The starting design is an 83-residue minibinder, and its target is a HAD family hydrolase from Dermabacteraceae.

Target sequence: MPGVNSATDTLVSTREQLQEHLQPLRGQKLLIGLDVDGTLVDHDGAMTEPMRTALRRAATEQTVVISTGRSIGATLPIVRAAGITDGYAVCSNGAVTLRIHEDADDGWEVIDTRSFQPGHALATLREVAPDAHYAVELADGSFRATPGFQDASFGVQAIESDLDELMQLEAVRVVVHVPDLSPQEFSKVVAESGVHGVEYAIGWTAWLDMAAPGISKASALEQIREQLGIEQAHTLAVGDGFNDTEMLTWAGVGIAMGQAPQGVKDSADAVTASVYADGTVLVLEGVRD

Starting design: MEEIIERIEEIAERMKETEDEEEIRELIKELILALGELIEALAEEYGEAEARVRVYPNEEGGVIYVEITLPDGSKESMTIRWR

Folding the sequences together gives this model.
């Protein structure tokens, strides 16, 4: 008896199967939500020339919204690579939405944020993990971090702060690195953090990423869809991670990358090739015409 | 190790059945702790292992995604939904 997903391992969809799912989107004005890491770029941050070409073309033909867990500073280079100068981007897993337009001072501005008060969780973490390193992302894309925090993925240098200062802030994201704990010790830290809406890893690394409850790439994309007057059936999403499952389910057509975990594939309508085989290119080309 | 896996499966089944929000919160904590025990046991047997976990509560209840990767590249995954 299949007690979890009873479907056998989901294989990469055939070209014909993929095209069948994409057919209803052709000829329509689309909103296309695209994940970055594992979807547009590989583990090394590389985007292939076919991917770059397809992305830029799609952005001229449709409303393409970069929809990522990255903060503003790390998202903007991808927006630029896509050639988007008038549009939107979703950062920090939906906690921050940008309007991209040349009239803004920097070519972009924040138009929506979803924040939370991290103080209680941080106070708890201080008790159970006194050697942890903390960073808080603010609504403007800036970071405040305790001494010893290092994470180049922010795209900007954090302003050094002590934990008491961090506890007073409104956060769109909190990142915790916990050195030198066993898997069981780190699991206790996560379990006692008292927050919902977390993503974490246990093993050779120990990190915890916190966000406000109910925030996802889907919730941000839905706001954009409504503003643009685009029908739900005319949305496309492509992603590869657990943080994409809401977006893939939300979209009129959701496509998982070939290397995605089975749980992510189960939330999609079809599965394209892996990021290493330009799977997103197949999807973007399939909605043309 | 089998005992830990059985406990994880029992927690997952209970989460699917209950509608008590306080029980759900306690079961999530128990799941997180059991995963830590499992990863430590796997690391002792295989040299290293990693779990990636996302806990996503929402207005309809929530979902947890778990993926465990062993050094040989094999993967096990679980999805748990509750109301």
């Amino acid at each position: 008896m299949p007690g979890v997903n009873s479907a056998t391992d989901t294989l990469v969809s055939t070209r014909e199967q993929l095209q069948e799912h994409l057919q209803p989107l052709r000829g329509q004005k689309l909103l296309i939500g695209l994940d970055v890491d594992g979807t547009l770029v590989d583990h090394d941050g590389a985007m292939t020339e076919p991917m770059r070409t397809a992305l830029r073309r799609a952005a001229t033909e449709q409303t393409v919204v970069i929809s990522t867990g990255r903060s503003i500073g790390a998202t903007l280079p991808i927006v630029r690579a896509a050639g988007i100068t008038d549009g939107y981007a979703v950062c920090s897993n939906g906690a921050v939405t940008l309007r991209i337009h040349e009239d803004a001072d920097d070519g972009w501005e924040v138009i929506d944020t979803r924040s939370f008060q991290p103080g209680h969780a941080l106070a708890t973490l201080r008790e159970v993990a006194p050697d942890a390193h903390y960073a808080v992302e603010l609504a403007d894309g800036s970071f405040r971090a305790t001494p010893g925090f290092q994470d180049a993925s922010f795209g900007v240098q954090a302003i050094e702060s002590d934990l008491d200062e961090l506890m007073q802030l409104e956060a769109v994201r909190v990142v915790v690195h916990v050195p030198d704990l066993s898997p069981q010790e780190f699991s206790k830290v996560v379990a006692e953090s008292g927050v919902h809406g977390v993503e974490y890893a246990i093993g050779w690394t120990a990190w915890l990423d916190m966000a406000a409850p109910g925030i996802s790439k889907a919730s941000a994309l839905e706001q954009i869809r409504e503003q643009l007057g685009i029908e739900q059936a005319h949305t496309l999403a492509v992603g590869d991670g657990f943080n994409d499952t809401e977006m893939l389910t939300w979209a009129g057509v959701g496509i998982a990358m070939g290397q995605a975990p089975q749980g992510v594939k189960d939330s999609a309508d079809a599965v394209t090739a892996s990021v290493y085989a330009d799977g997103t290119v197949l999807v973007l080309e399939g909605v043309r015409d | 190790m089998e005992e830990i896996i059985e406990r994880i499966e029992e927690i997952a089944e209970r989460m699917k059945e209950t509608e008590d929000e306080e029980e759900i919160r306690e079961l999530i904590k128990e799941l997180i702790l059991a995963l830590g025990e499992l990863i430590e046991a796997l690391a002792e047997e295989y040299g290293e292992a990693e779990a990636r976990v996302r806990v996503y509560p929402n207005e309809e209840g929530g979902v947890i995604y778990v993926e465990i990767t062993l050094p040989d590249g094999s993967k096990e995954s679980m999805t748990i939904r509750w109301r």

The binder's first strand lies along the target's stretch from V198 to I202, pairing backbone to backbone as though extending a sheet. Its second helix rests against the target helix running from P183 to A191, while side chains from its first and second strands reach the target's F242, T245 and E246.

Every structure here, and every gain, loss or tie, is computed rather than measured. Each design is compared with the working design, the best one so far. Changes always refer to the binder, and residues numbered above 83 belong to the target.

## Positions 25 and 29

Both sit on the binder's second helix, where R25 has no steady target contact and K29 leans on the target's A191. Does R25Q/K29W render the binder less effective at binding?

Yes, it is predicted to be far less effective, and the changes are dropped. No reliable pose emerges. Tryptophan may be too bulky beside A191, but the two changes cannot be judged separately.

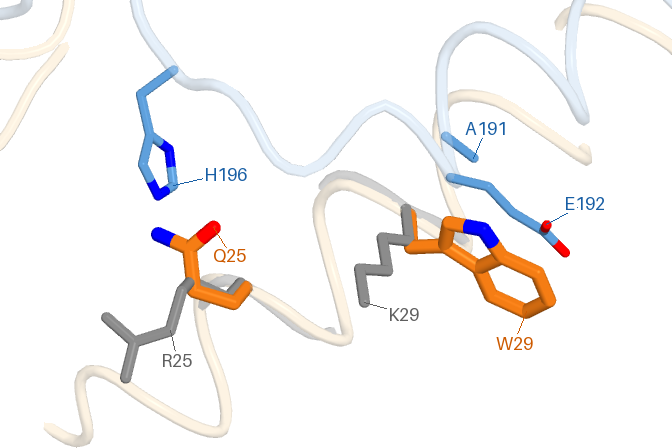
R25Q/K29W laid onto the earlier pose near A191, E192 and H196, with old side chains gray, new ones orange and target residues blue. Throughout, dashed lines are the polar contacts of just the one model drawn; the text counts only contacts that most of the models share.

## Positions 40 and 54

E40, on the second helix, rests against the target's P183 and hydrogen-bonds to Q184. R54, on the first strand, lies against F242 and N243 and forms a salt bridge with E246. True or false: would E40M/R54A boost affinity?

False; predicted affinity falls steeply, and neither change is kept. The binder has no convincing placement. Neither methionine nor alanine can supply the old polar side-chain bonds, so either loss could be responsible.

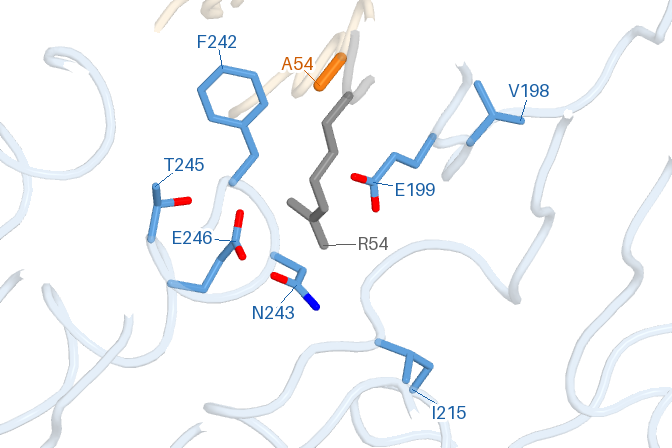
R54A laid onto the earlier pose near the target's F242, N243 and E246.

## Position 54

Here only the arginine that pairs with the target's E246 changes. Does R54H help or harm binding?

It harms predicted binding badly, leaving no trustworthy pose, and R54 stays. Histidine is shorter than arginine and mostly uncharged, so losing the salt bridge is a plausible cause in this setting.

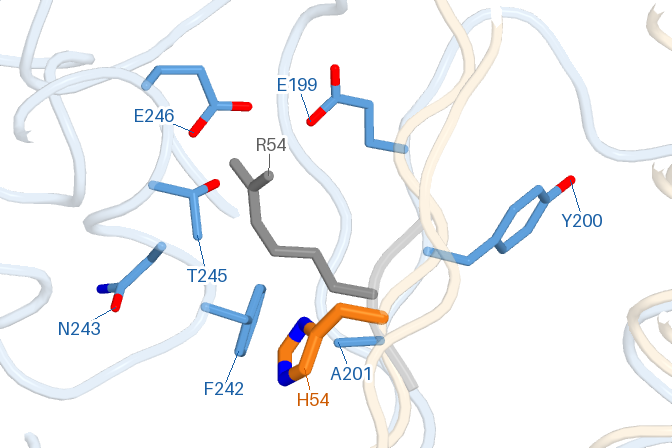
R54H with the target's F242, N243 and E246.

## Positions 33 and 57

L33, on the second helix, nestles against the target's S187, K188 and A191. P57, at the end of the first strand, touches H196. Does L33K/P57Y disrupt association?

Yes, modelled association is severely disrupted, and both changes are discarded. The pose is too uncertain to read. Lysine would bring a positive charge next to K188 at the expense of hydrophobic packing, though the tyrosine could also be at fault.

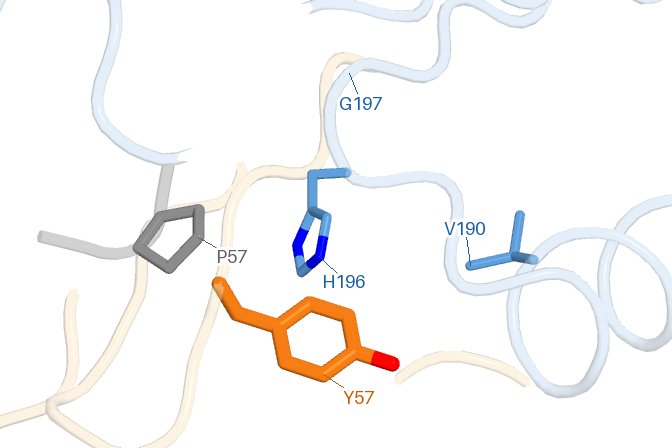
P57Y near the target's V190, H196 and G197.

## Positions 50 and 57

On the first strand, E50 lies against the target's W204 and hydrogen-bonds to T205, while P57 meets H196. How does E50D/P57A rate as a modification?

Neutral, by the prediction, so the working design stands. D50 stays against W204 and bonds to its backbone in place of T205. A57 makes a backbone hydrogen bond with the target's G214. The new contacts seem roughly to replace the old.

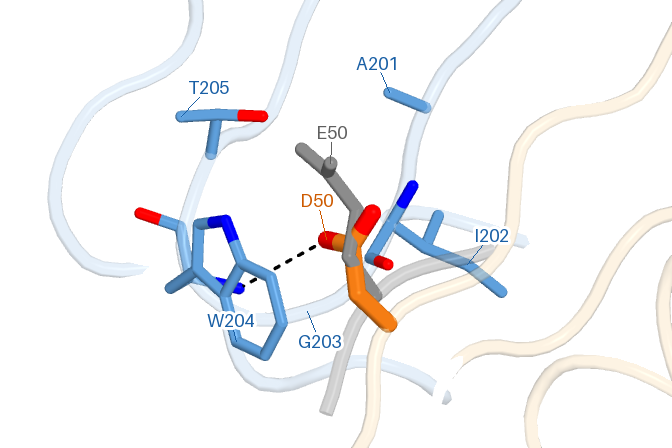
E50D beside the target's G203, W204 and T205.

## Position 40

E40 covers the target's P183 and bonds to both the backbone and side chain of Q184. What is the effect of E40A on binding?

Negative, and strongly so in the model, so E40 stays. Alanine still touches Q184 but makes no hydrogen bonds to it. The pose shifts, and distant contacts go too, including the bond from the binder's Y56 to the target's G214. A polar side chain at 40 apparently helps hold the whole binder in place.

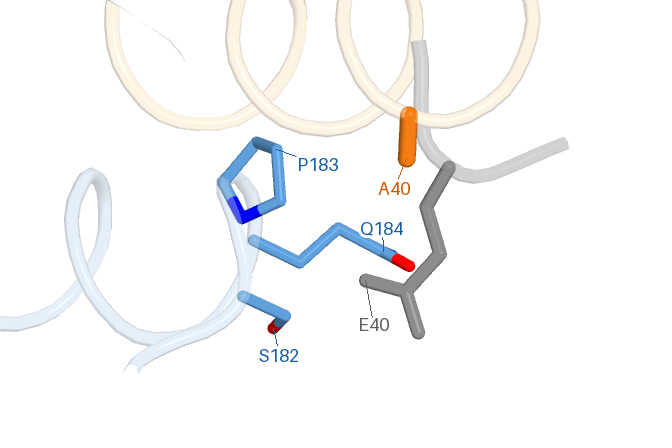
E40A beside the target's S182, P183 and Q184.

## Positions 55 and 57

In the first strand, V55 pairs with the backbone of the target's V198 and presses against that residue, and P57 touches H196. Does V55E/P57I make the binder less effective?

No, it is predicted to be more effective, and this becomes the working design. E55 keeps the backbone pairing, and its side chain now lies against the target's Y200 and hydrogen-bonds to it. I57 only grazes G214. The new bond may help, as may replacing proline with a residue that favors strands, but neither change is tested alone.

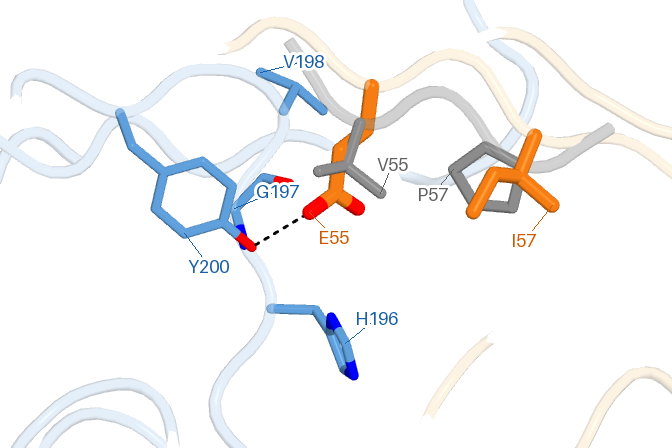
V55E/P57I along the target's H196, G197, V198 and Y200.

## Positions 40 and 54 together

In the working design, E40 still grips the target's Q184. R54 bridges to E246 and also bonds to the backbone of F242. True or false: would E40Q/R54H raise affinity?

False; computed affinity stays about level, and the pair is not adopted. Q40 remains against P183 and Q184 and finds a hydrogen bond to S182. H54 keeps the F242 bond and hydrogen-bonds to E246.

The same histidine was very costly earlier, so the salt bridge is not always essential. Perhaps V55E/P57I steadies the strand enough to tolerate it, or perhaps Q40 compensates.

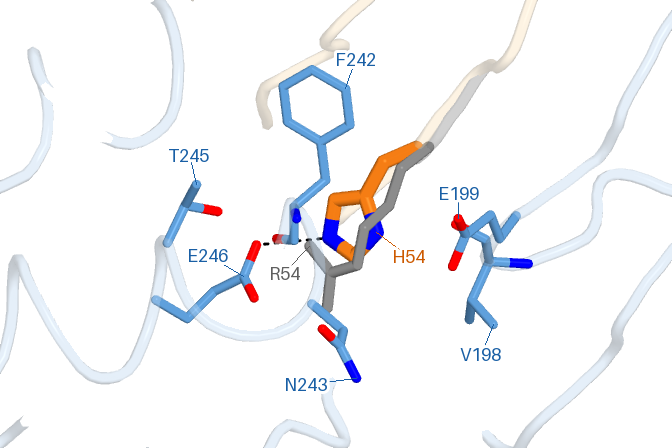
R54H among the target's F242, N243, T245 and E246.

## Positions 48 and 52

E48, in the loop before the first strand, rests on the target's W204. R52, within that strand, forms a salt bridge with E199 and touches A201. Does E48G/R52Y help or harm?

It helps predicted binding, and both changes join the working design. Y52 gives up the salt bridge and settles against E199, W207 and F242, a partly aromatic patch that suits a ring. G48 hardly meets W204, but the binder's A49 and E50 now bond to that residue's backbone, and its P71 moves into contact. Glycine may let the loop fit more closely, though the credit cannot be divided.

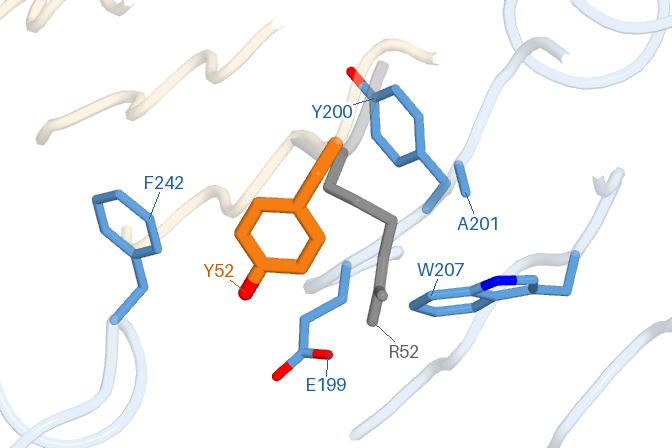
R52Y among the target's E199, W207 and F242.

## Positions 39 and 51

I39, on the second helix, touches the target's P183. A51, on the first strand, pairs with the backbone of I202. Does I39A/A51I disrupt association?

No, predicted association is essentially unaffected, and the working design is unchanged. A39 still reaches P183, and I51 keeps the pairing without adding contacts. That bond uses only main-chain atoms, which probably explains the tolerance at 51.

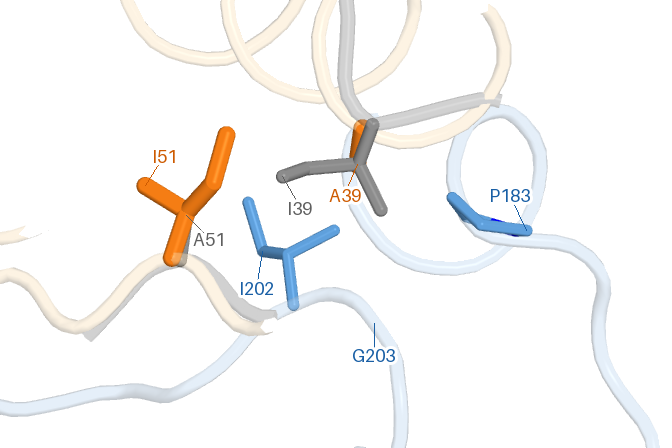
I39A/A51I near the target's P183, I202 and G203.

## Positions 40 and 67

E40 holds the target's P183 and Q184, while E67, on the second strand, lies against F242. How does E40N/E67N rate?

Most likely neutral for predicted binding, so it is not carried forward. N40 loses P183 but still hydrogen-bonds to Q184, and N67 stays on F242. Together with the glutamine and alanine results, this suggests that hydrogen bonding matters more than charge at 40.

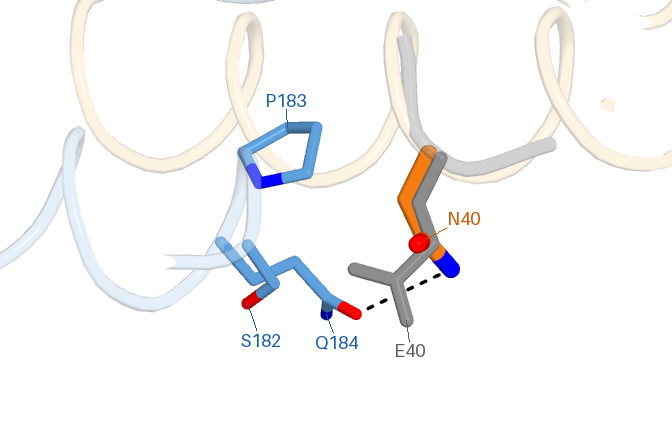
E40N beside the target's S182, P183 and Q184.

## Position 25

R25, on the second helix, makes no lasting contact with the target. What does R25F do to binding?

The predicted effect is positive, and F25 enters the working design. Its ring lies against the target's H196, which P57 used to touch, and this new packing is the likely source of the gain. Nearby, the binder's E55 and I57 settle against G197. E55 lets go of Y200, so that hydrogen bond appears dispensable.

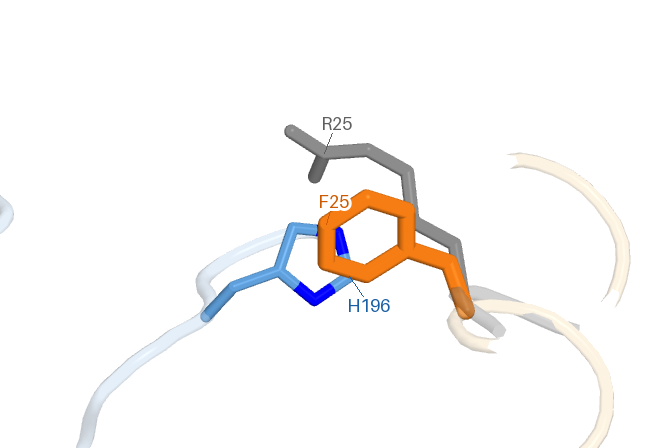
R25F beside the target's H196.

## Position 49

A49, in the loop before the first strand, shares a backbone hydrogen bond with the target's W204. Does A49K make the binder less effective?

Yes, much less effective in the model, and A49 stays. K49 loses the bond and only brushes I202, G203 and W204, while the binder's I39 slips off I202. A long, charged side chain seems to upset the loop's close fit.

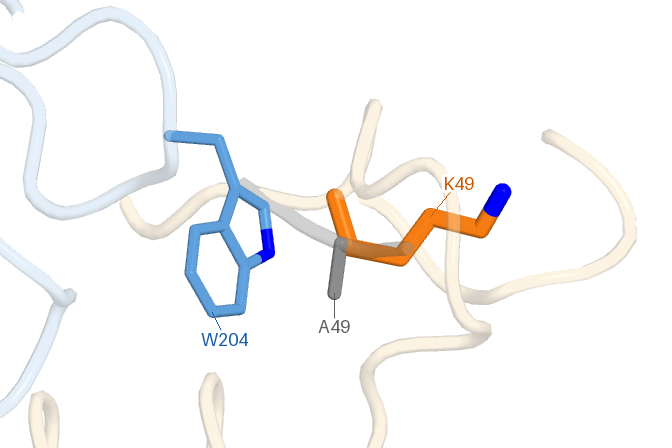
A49K beside the target's W204.

## Positions 5 and 49

I5, on the first helix, has no steady target contact, and A49 bonds to the backbone of the target's W204. True or false: would I5L/A49M boost affinity?

False; predicted affinity goes down, though less than with lysine, and the changes are set aside. L5 remains out of contact, and M49 keeps the backbone bond. The binder's E50 loses G203, and its E40 trades a bond to Q184 for one to S182. Bulk at 49 may again be unwelcome, but these contacts do not clearly explain the drop, and I5L could contribute.

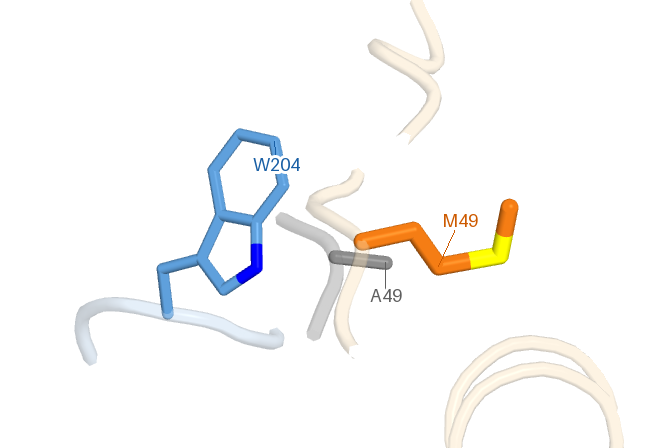
A49M beside the target's W204.

## What this target wants

The best design carries R25F/E48G/R52Y/V55E/P57I and is predicted to bind far better than the start, with a confidently modelled interface.

Final design: MEEIIERIEEIAERMKETEDEEEIFELIKELILALGELIEALAEEYGGAEAYVREYINEEGGVIYVEITLPDGSKESMTIRWR

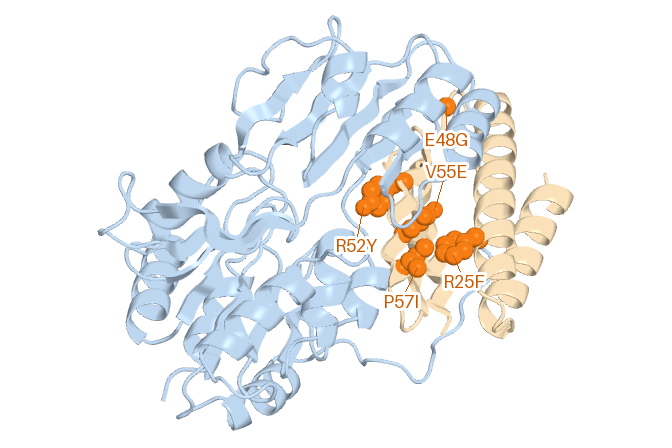
The final complex, with the target pale blue, the binder pale orange and side chains that differ from the start as orange spheres.

The predictions favor a binder strand whose backbone, at 51, 53 and 55, pairs with the target's I202, Y200 and V198. Glycine at 48 and a small residue at 49 suit the approach to W204. Aromatic side chains fit at 25, against H196, and at 52, against W207 and F242. Glutamate at 55 with isoleucine at 57 is favored as a pair.

Position 40 needs a side chain that can hydrogen-bond around the target's S182 to Q184. Arginine is the safest choice at 54, facing E246, since histidine is tolerated in only one setting. The binder's I32 and L33 on the target helix, and its Y56 and Y65 near E246 and F242, are steady contacts, though none is tested alone.

The models argue against alanine at 40 and long side chains at 49, especially lysine. Tryptophan at 29, lysine at 33 and tyrosine at 57 are also suspect, although each appears only alongside another change.